A glutamine on one of the target's helices stood out at this site, because the starting binder's sheet and its C-terminal tail both converged on it. The target was a SnoaL-like domain-containing protein from Bacteroidota, possibly a single domain of it, and the binder was an 84-residue minibinder. All structures and binding effects described here were computed, not measured.

Target sequence: MQTKEELRNLIDAYAYLGDEKKISEQMGLFTPDATYKVYMNGNLVAETVGTQNLEHEFNGHASQVKTYFTLNGQHTVKIDGASATGVSFSQIKMIRGSEGPDVLTDYSVKYEDTYVLENGKWFIKARIGHFVIVEARPLAQ

Starting binder: GIKVPLDIVDASEEDVPGLDDLDDDLDEGTTKVSVYRLTDEDGEPFYRVIFRINGVAFSTNMRVPEEKVQELVEMMLEYEIFFV

Folding the sequences together gives this model.
């Protein structure tokens, strides 16, 4: 399997496992010391270090969501031996409904990733999400 | 939008409640947000935001100018920005 295809499978597994709320398994895609950052309008609104912290945050977030739906788009990688970087784009939809009508949240995200090869497997060492477009609206019936 | 007046509390890392320490405050049907101003090893401020929503506590660290914290928290609550 070519490295480019393996890295594509890695980010697709991230999206699949997140959508299925398999957060513990999703953490297995990262190095234990991985970093996760989110920017909105140039503001660093979230910074998390380590998979223990990331798992707690993602489980907390997932508990608020009825449905995730993620489509990954373009993925461009630069590979240098046991290291790589990537840029990818995702469209993420989620539905939340607690005490009112369901709300659809719609994200357009650009990811900037760093990957490492360890023991024959690629892992995410760093992920930066740029939430370029964010909208929320009542879910149409 | 959602408007949530925030008091930003100066703290050291040891003074900020851990998520496990918040179990007694995790009531269903409530939303609470706490914001702590912390200082990193380089002397720069950052903000730990603790969300207590529908019986679940979770947090994030913001590295933004203090004057933006209120607006960003309100945006996160309104758009339900939960990082996946």
């Amino acid at each position: 399997m070519q490295t480019k295809e393996e890295l594509r499978n890695l980010i697709d597994a991230y999206a699949y496992l997140g959508d299925e709320k398999k957060i513990s398994e999703q953490m297995g895609l990262f190095t234990p010391d991985a970093t996760y950052k989110v920017y909105m309008n140039g503001n660093l609104v979230a910074e998390t270090v380590g998979t223990q912290n990331l798992e707690h945050e993602f489980n907390g977030h997932a508990s608020q969501v009825k449905t995730y739906f993620t489509l990954n788009g373009q993925h461009t990688v630069k590979i240098d031996g046991a290291s790589a970087t990537g840029v990818s784009f995702s469209q993420i939809k989620m539905i939340r409904g607690s005490e009112g009508p369901d709300v659809l949240t719609d994200y357009s995200v650009k990811y900037e990733d760093t990957y490492v090869l360890e023991n024959g497997k690629w892992f995410i060492k760093a992920r930066i999400g740029h939430f370029v477009i964010v909208e929320a609206r009542p879910l149409a019936q | 939008g959602i408007k949530v007046p925030l008091d930003i509390v100066d703290a050291s890392e040891e003074d900020v409640p851990g998520l496990d320490d918040l179990d007694d405050d995790l009531d269903e049907g409530t939303t609470k947000v706490s914001v702590y101003r912390l200082t990193d090893e380089d002397g720069e401020p950052f903000y730990r935001v603790i969300f207590r929503i529908n019986g679940v506590a979770f947090s994030t660290n913001m590295r933004v100018p203090e004057e933006k914290v209120q607006e960003l928290v309100e945006m996160m609550l309104e758009y339900e920005i939960f990082f996946v």

That glutamine was the target's Gln64. Nearby, the binder's third strand paired with the target strand running from Leu44 to Glu47, while the tail lay among the target's aromatic side chains. Each mutant carried substitutions in the binder and was compared with the reference, the best design up to that point.

## Mutant 1: M62V+V84I

The binder's Met62, on strand 3, rested against the target's Val45. Its last residue, Val84, touched the target's Tyr68 and made backbone hydrogen bonds to Tyr14, Tyr36 and Tyr111. The pair was expected to hurt. No reliable pose emerged, and the two substitutions could not be judged separately.

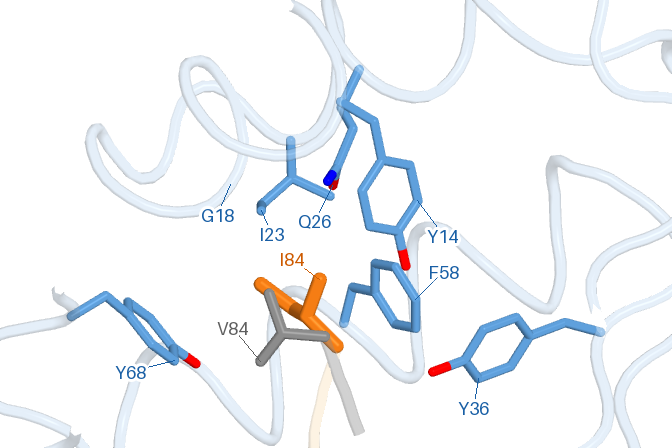
V84I near the target's Tyr14, Tyr36 and Tyr68, with the old side chain gray, the new one orange and target residues blue. Here and below, any dashes link polar atoms that lie close in one sampled model; the text follows the consensus of the predictions, so the two can differ.

## Mutant 2: I53S+L72F

Ile53, on binder strand 2, lay against the target's Gln64 and hydrogen-bonded to it through the backbone. Leu72, on binder helix 2, covered the target's Asn43 and Val45. This mutant was predicted to bind far worse, and its placement was uncertain. Serine may have offered too little nonpolar surface, although either change could have contributed.

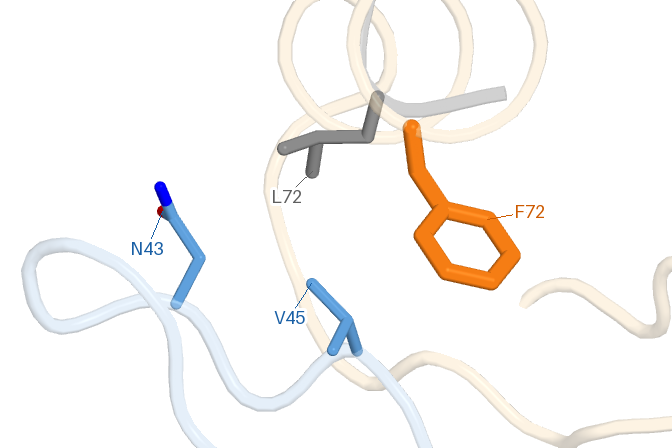
L72F overlaid on the earlier pose, beside the target's Asn43 and Val45.

## Mutant 3: I53T

Here the binder's Ile53, the neighbor of target Gln64, changed alone. The substitution was expected to reduce affinity, and it left no dependable pose. Threonine keeps isoleucine's branching but is smaller and polar, so the position probably needed hydrophobic bulk, either against the target or within the binder's sheet.

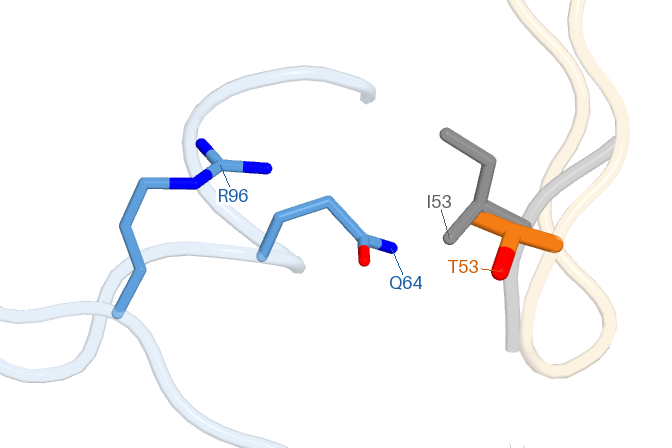
I53T with the target's Gln64 and Arg96.

## Mutant 4: I81L

In the binder's tail, Ile81 nestled among the target's Met40, Tyr107, Phe131 and Val134. Leucine was predicted to bind about equally well. It lost Phe131 but kept the others, suggesting that this greasy patch tolerated a differently branched side chain of the same size.

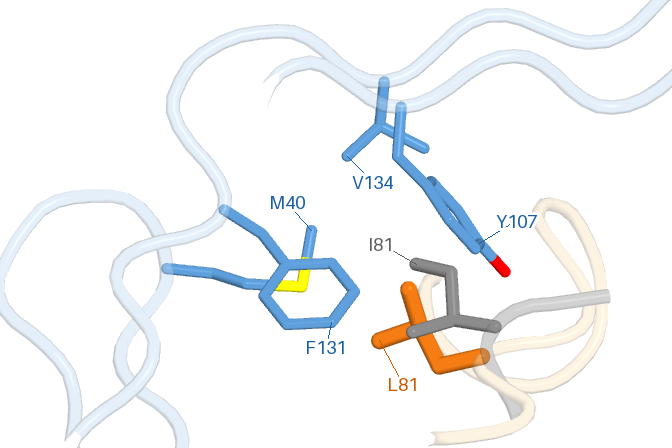
I81L among the target's Met40, Tyr107, Phe131 and Val134.

## Mutant 5: F58W+M62Q

Both positions lay on binder strand 3, with Phe58 against the target's Gly60, His61 and Gln64, and Met62 against its Val45. By the score, the mutant was far inferior. With no trustworthy pose, one could only infer that tryptophan crowded the helix, that glutamine suited a nonpolar contact poorly, or both.

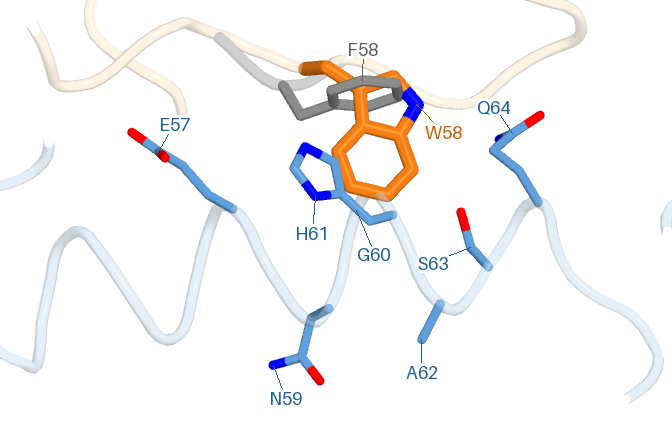
F58W overlaid on the earlier pose, near the target's Gly60, His61 and Gln64.

## Mutant 6: L72F

The binder's Leu72, over the target's Asn43 and Val45, was now replaced alone. Predicted affinity hardly moved. Phenylalanine kept both contacts, and binder Val64 reached target Val45, while binder Lys68 lost its hydrogen bond to Asn43. The ring's apparent harmlessness pointed to I53S as the main problem in mutant 2. The starting design remained the reference.

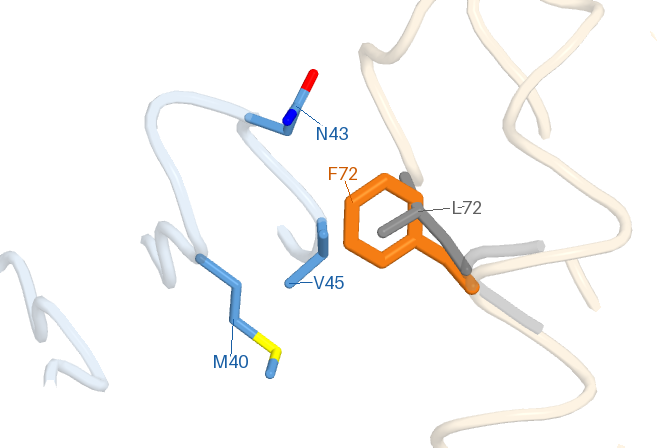
L72F beside the target's Met40, Asn43 and Val45.

## Mutant 7: L72F+E80G

The same change at binder Leu72 was combined with one at Glu80, just after helix 2. That glutamate formed a salt bridge with the target's Arg96, touched Val103 and made a backbone hydrogen bond to Tyr107. The combination was expected to enhance affinity and became the reference.

Phe72 kept its contacts with the target's Asn43 and Val45. Gly80 only grazed the target, but the backbone of binder Glu78 now bonded to Arg96. Since L72F alone had been neutral, the gain probably came from E80G, at least alongside Phe72. Glycine's flexibility may have let the tail settle in a way that outweighed the lost salt bridge.

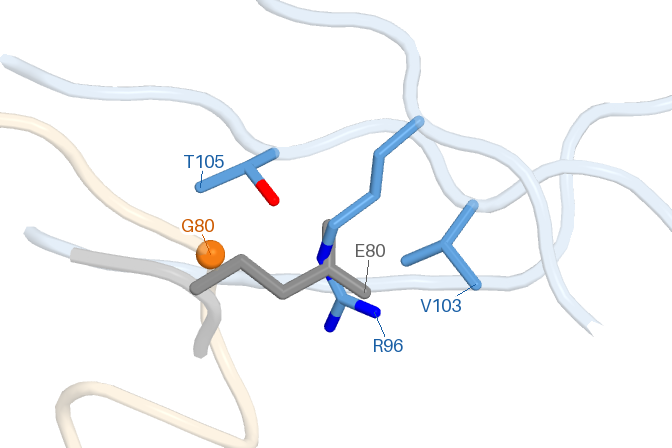
E80G near the target's Arg96, Val103 and Thr105.

## Mutant 8: R63Y

Arg63, in the loop after binder strand 3, formed a salt bridge with the target's Glu47, lay against Leu44 and paired with its backbone. Tyrosine was predicted to bind worse. It preserved the backbone bond and touched both residues, so the missing positive charge was a likely cause. Unlike the salt bridge at binder position 80, this one seemed worth keeping.

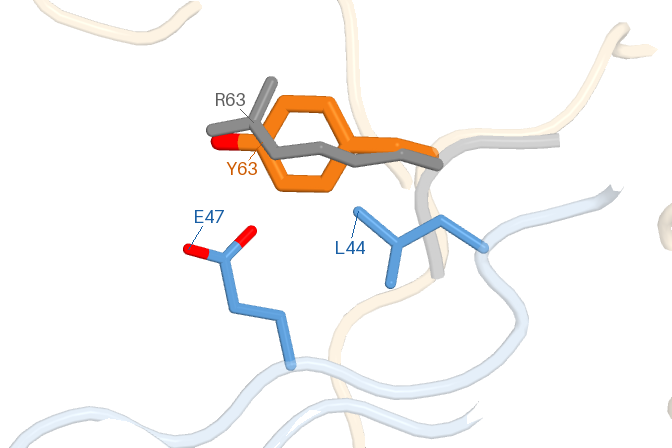
R63Y beside the target's Leu44 and Glu47.

## Mutant 9: E14S

Glu14 sat in a binder loop with no lasting target contact. The change was expected neither to help nor to hurt. Serine also stayed clear of the target, which probably explained the indifference.

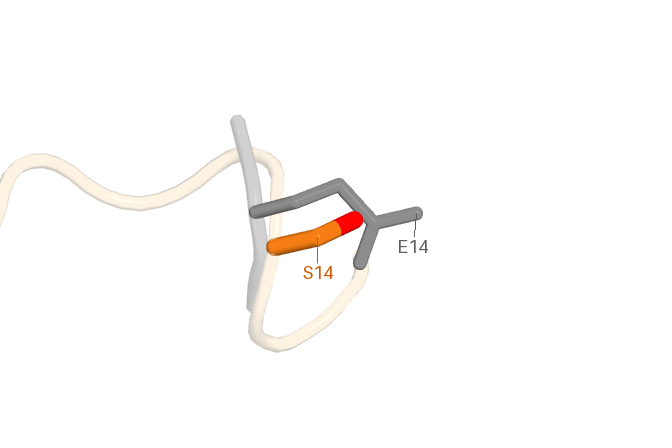
E14S, with no target residue close enough to be drawn.

## Mutant 10: G18P+V84I

The binder's Gly18 lay in a loop without steady target contacts. Its Val84 touched the target's Tyr68 and Ile92 and made backbone bonds to Tyr14, Tyr36 and Tyr111. The mutant was level with the reference by the score. Pro18 stayed off the interface, and Ile84 lost only the Tyr14 bond. This tolerance cast suspicion on M62V in mutant 1, although the background had since changed.

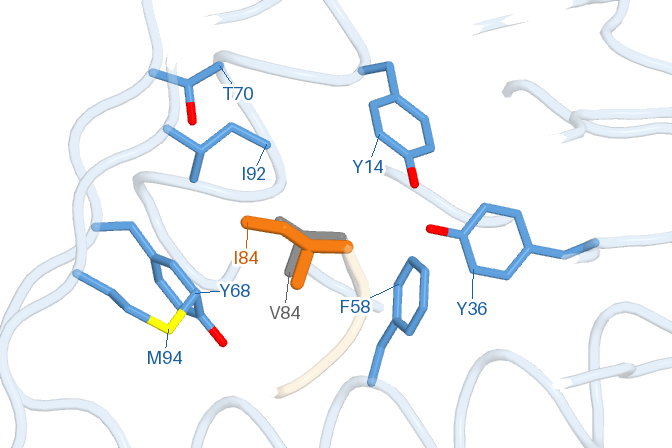
V84I among the target's Tyr14, Tyr36, Tyr68 and Ile92.

## Mutant 11: N54Y+N61S

Asn54, in a binder loop, hydrogen-bonded to the target's Gln64. Asn61, on binder strand 3, held the backbone of target Glu47 through both its main chain and its side chain. Together the substitutions were expected to reduce affinity sharply, and no convincing pose was found. Losing the amides may have disrupted these bonds, but neither change was tested alone.

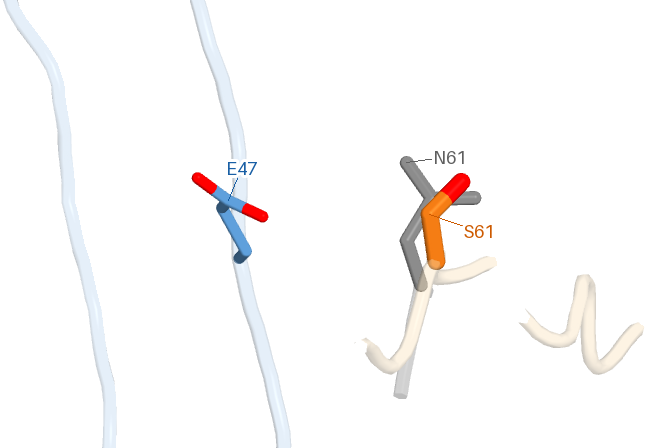
N61S overlaid on the earlier pose, next to the target's Glu47.

## Mutant 12: I53V+E78P

The binder's Ile53 contacted target Gln64, and Glu78, on helix 2, made a backbone bond to target Arg96. The pair was expected to hurt badly and gave no reliable placement. Valine, like serine and threonine, reduced the bulk at position 53, while proline could have distorted the helix. Either might have sufficed.

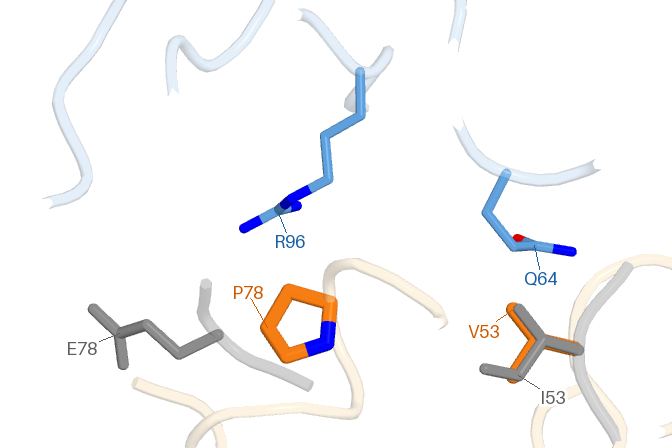
I53V and E78P overlaid on the earlier pose, with the target's Gln64 and Arg96.

## Mutant 13: F83Y

Phe83, in the binder's tail, touched the target's Val38, Val45, Ala46 and His61, and its backbone bonded to His61. Tyrosine was predicted to bind better, so it joined L72F+E80G in the reference.

The new side chain hydrogen-bonded to the target's Glu57 and lay among Tyr36, Val38, Phe58, His61 and Phe131. Binder Phe82 gained contact with target Val65 and a backbone bond to Tyr68, while binder Val84 reached target Gly18 but gave up its bonds to Tyr36 and Tyr111. The benefit plausibly came from a fuller pocket and a reseated tail, perhaps aided by the hydroxyl.

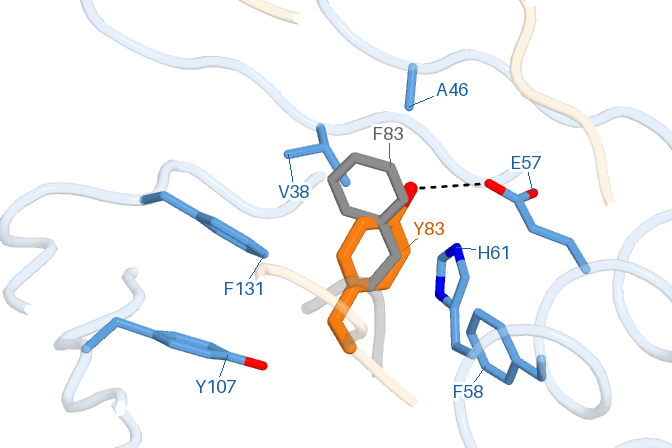
F83Y among the target's Val38, Glu57, Phe58, His61 and Phe131.

## Mutant 14: T60L+Y83H

Thr60, on binder strand 3, touched the target's Ala46 and hydrogen-bonded to Glu57, which also bonded to the pocket-filling binder Tyr83. This mutant was far inferior by the score. Leu60 merely brushed the target's Val45 and Glu57, and binder Asn61 lost its side-chain bond to Glu47. His83 kept a bond to Glu57 but no longer reached Val38 or Phe131. Both a loosened strand and an underfilled pocket may have contributed.

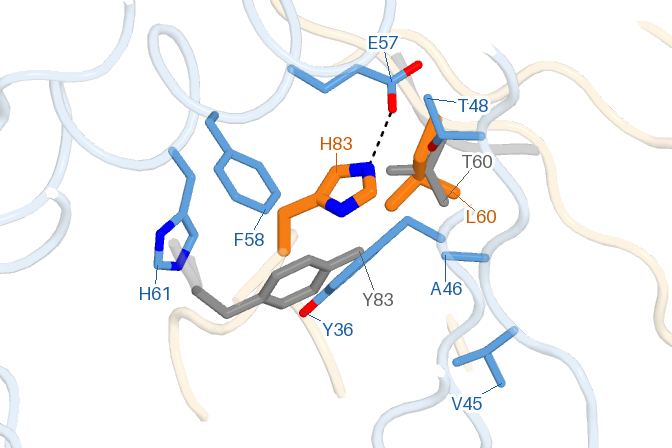
Y83H and T60L near the target's Tyr36, Ala46, Glu57 and His61.

## Mutant 15: Y83W

The binder's Tyr83, bonded to target Glu57 and surrounded by aromatic rings, was exchanged for tryptophan. Affinity was expected to stay about the same. Trp83 lacked the Glu57 bond but retained the packing and added the target's Ala46. Extra ring surface apparently compensated, so that bond was not indispensable. Tyrosine stayed in the reference.

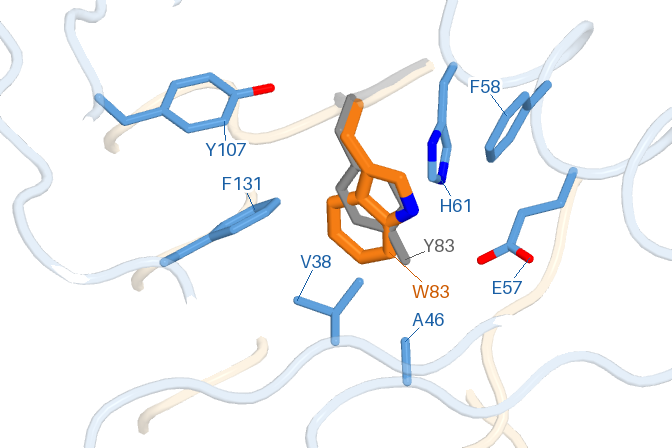
Y83W among the target's Val38, Ala46, Glu57, Phe58 and Phe131.

## Mutant 16: R63E

This substitution reversed the charge of binder Arg63, which paired with the target's Glu47 and lay on Leu44. The mutant was predicted to bind far worse and had no dependable pose. Repulsion from Glu47 was the likely reason, consistent with the smaller penalty for uncharged tyrosine.

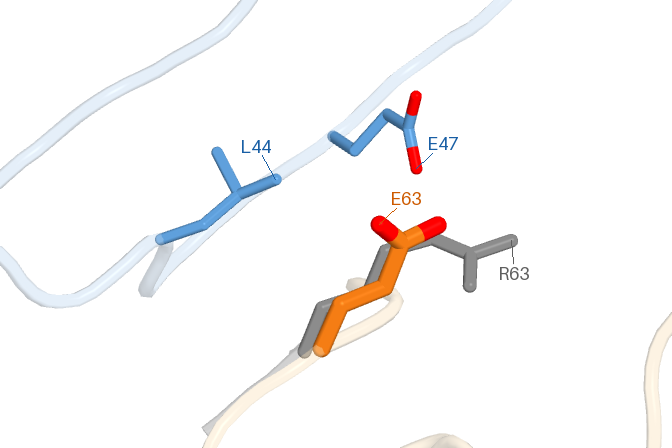
R63E overlaid on the earlier pose, beside the target's Leu44 and Glu47.

## Mutant 17: M62F+E78L

The binder's Met62 rested on target Val45, and its Glu78 made a backbone bond to target Arg96. A large drop in affinity was expected. Phe62 and Leu78 each made only glancing contact. Binder Asn61 lost its bonds to target Glu47, and binder Asn54 its bond to Gln64, despite new tail backbone bonds to Tyr107. The rigid ring may have displaced the paired strand, though E78L could not be cleared.

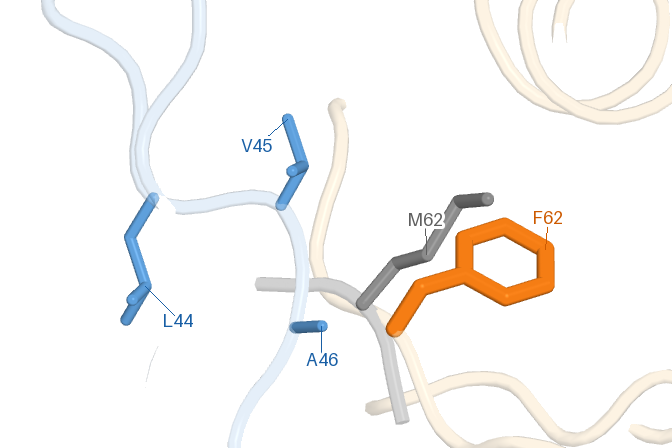
M62F next to the target's Leu44, Val45 and Ala46.

## Mutant 18: Y83L

Leucine replaced binder Tyr83, whose contacts included the target's Val38, Glu57, His61 and Phe131. It was expected to hurt severely. Leu83 fell short of Val38 and Phe131 and made no hydrogen bonds to Glu57 or His61. Binder Phe82 lost its bond to target Tyr68, and binder Val84 left target Gly18 and Ile23. A small aliphatic side chain seemed unable to seat the tail as the larger rings had.

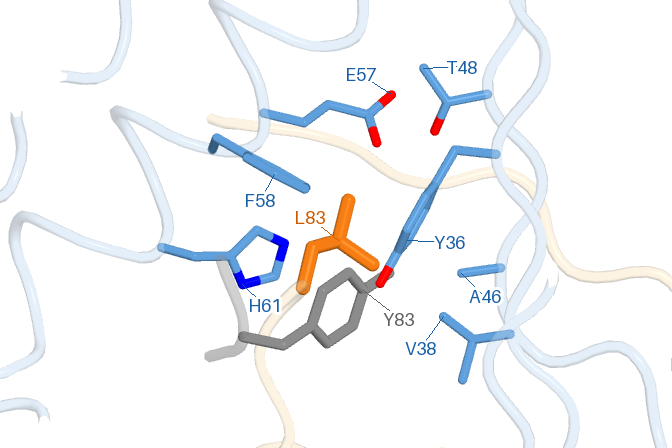
Y83L among the target's Tyr36, Val38, Glu57, Phe58 and His61.

## What the predictions favored

The best design overall was mutant 13, carrying L72F+E80G+F83Y. It was predicted to bind far better than the starting design, with a confidently modelled interface.

Final binder: GIKVPLDIVDASEEDVPGLDDLDDDLDEGTTKVSVYRLTDEDGEPFYRVIFRINGVAFSTNMRVPEEKVQEFVEMMLEYGIFYV

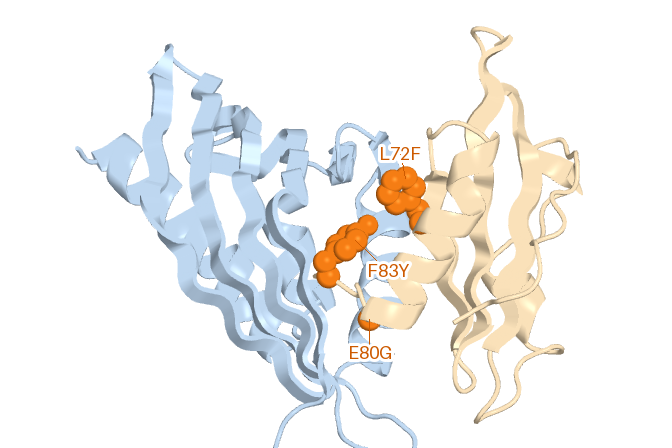
The final complex, with the target pale blue, the binder pale orange and the side chains that differ from the start as orange spheres.

In the binder's tail, the predictions favored tyrosine or tryptophan at position 83, large enough to span the pocket from the target's His61 to Val38 and Phe131. Leucine there was strongly disfavored. Glycine was preferred to glutamate at binder position 80, at least with Phe72. Position 81 accepted isoleucine or leucine, position 84 valine or isoleucine, and position 72 leucine or phenylalanine.

Along the binder's sheet, the predictions favored the positive charge of Arg63 opposite the target's Glu47 and the nonpolar bulk of Ile53 beside its Gln64. The binder's Asn54, Phe58, Thr60, Asn61, Met62 and Glu78 also seemed best retained, although they were changed only in pairs, and Phe82 held its place against the target's helix without being tested. The clearest things to avoid were an acid at position 63, a smaller polar residue at 53 and an underfilled pocket at 83.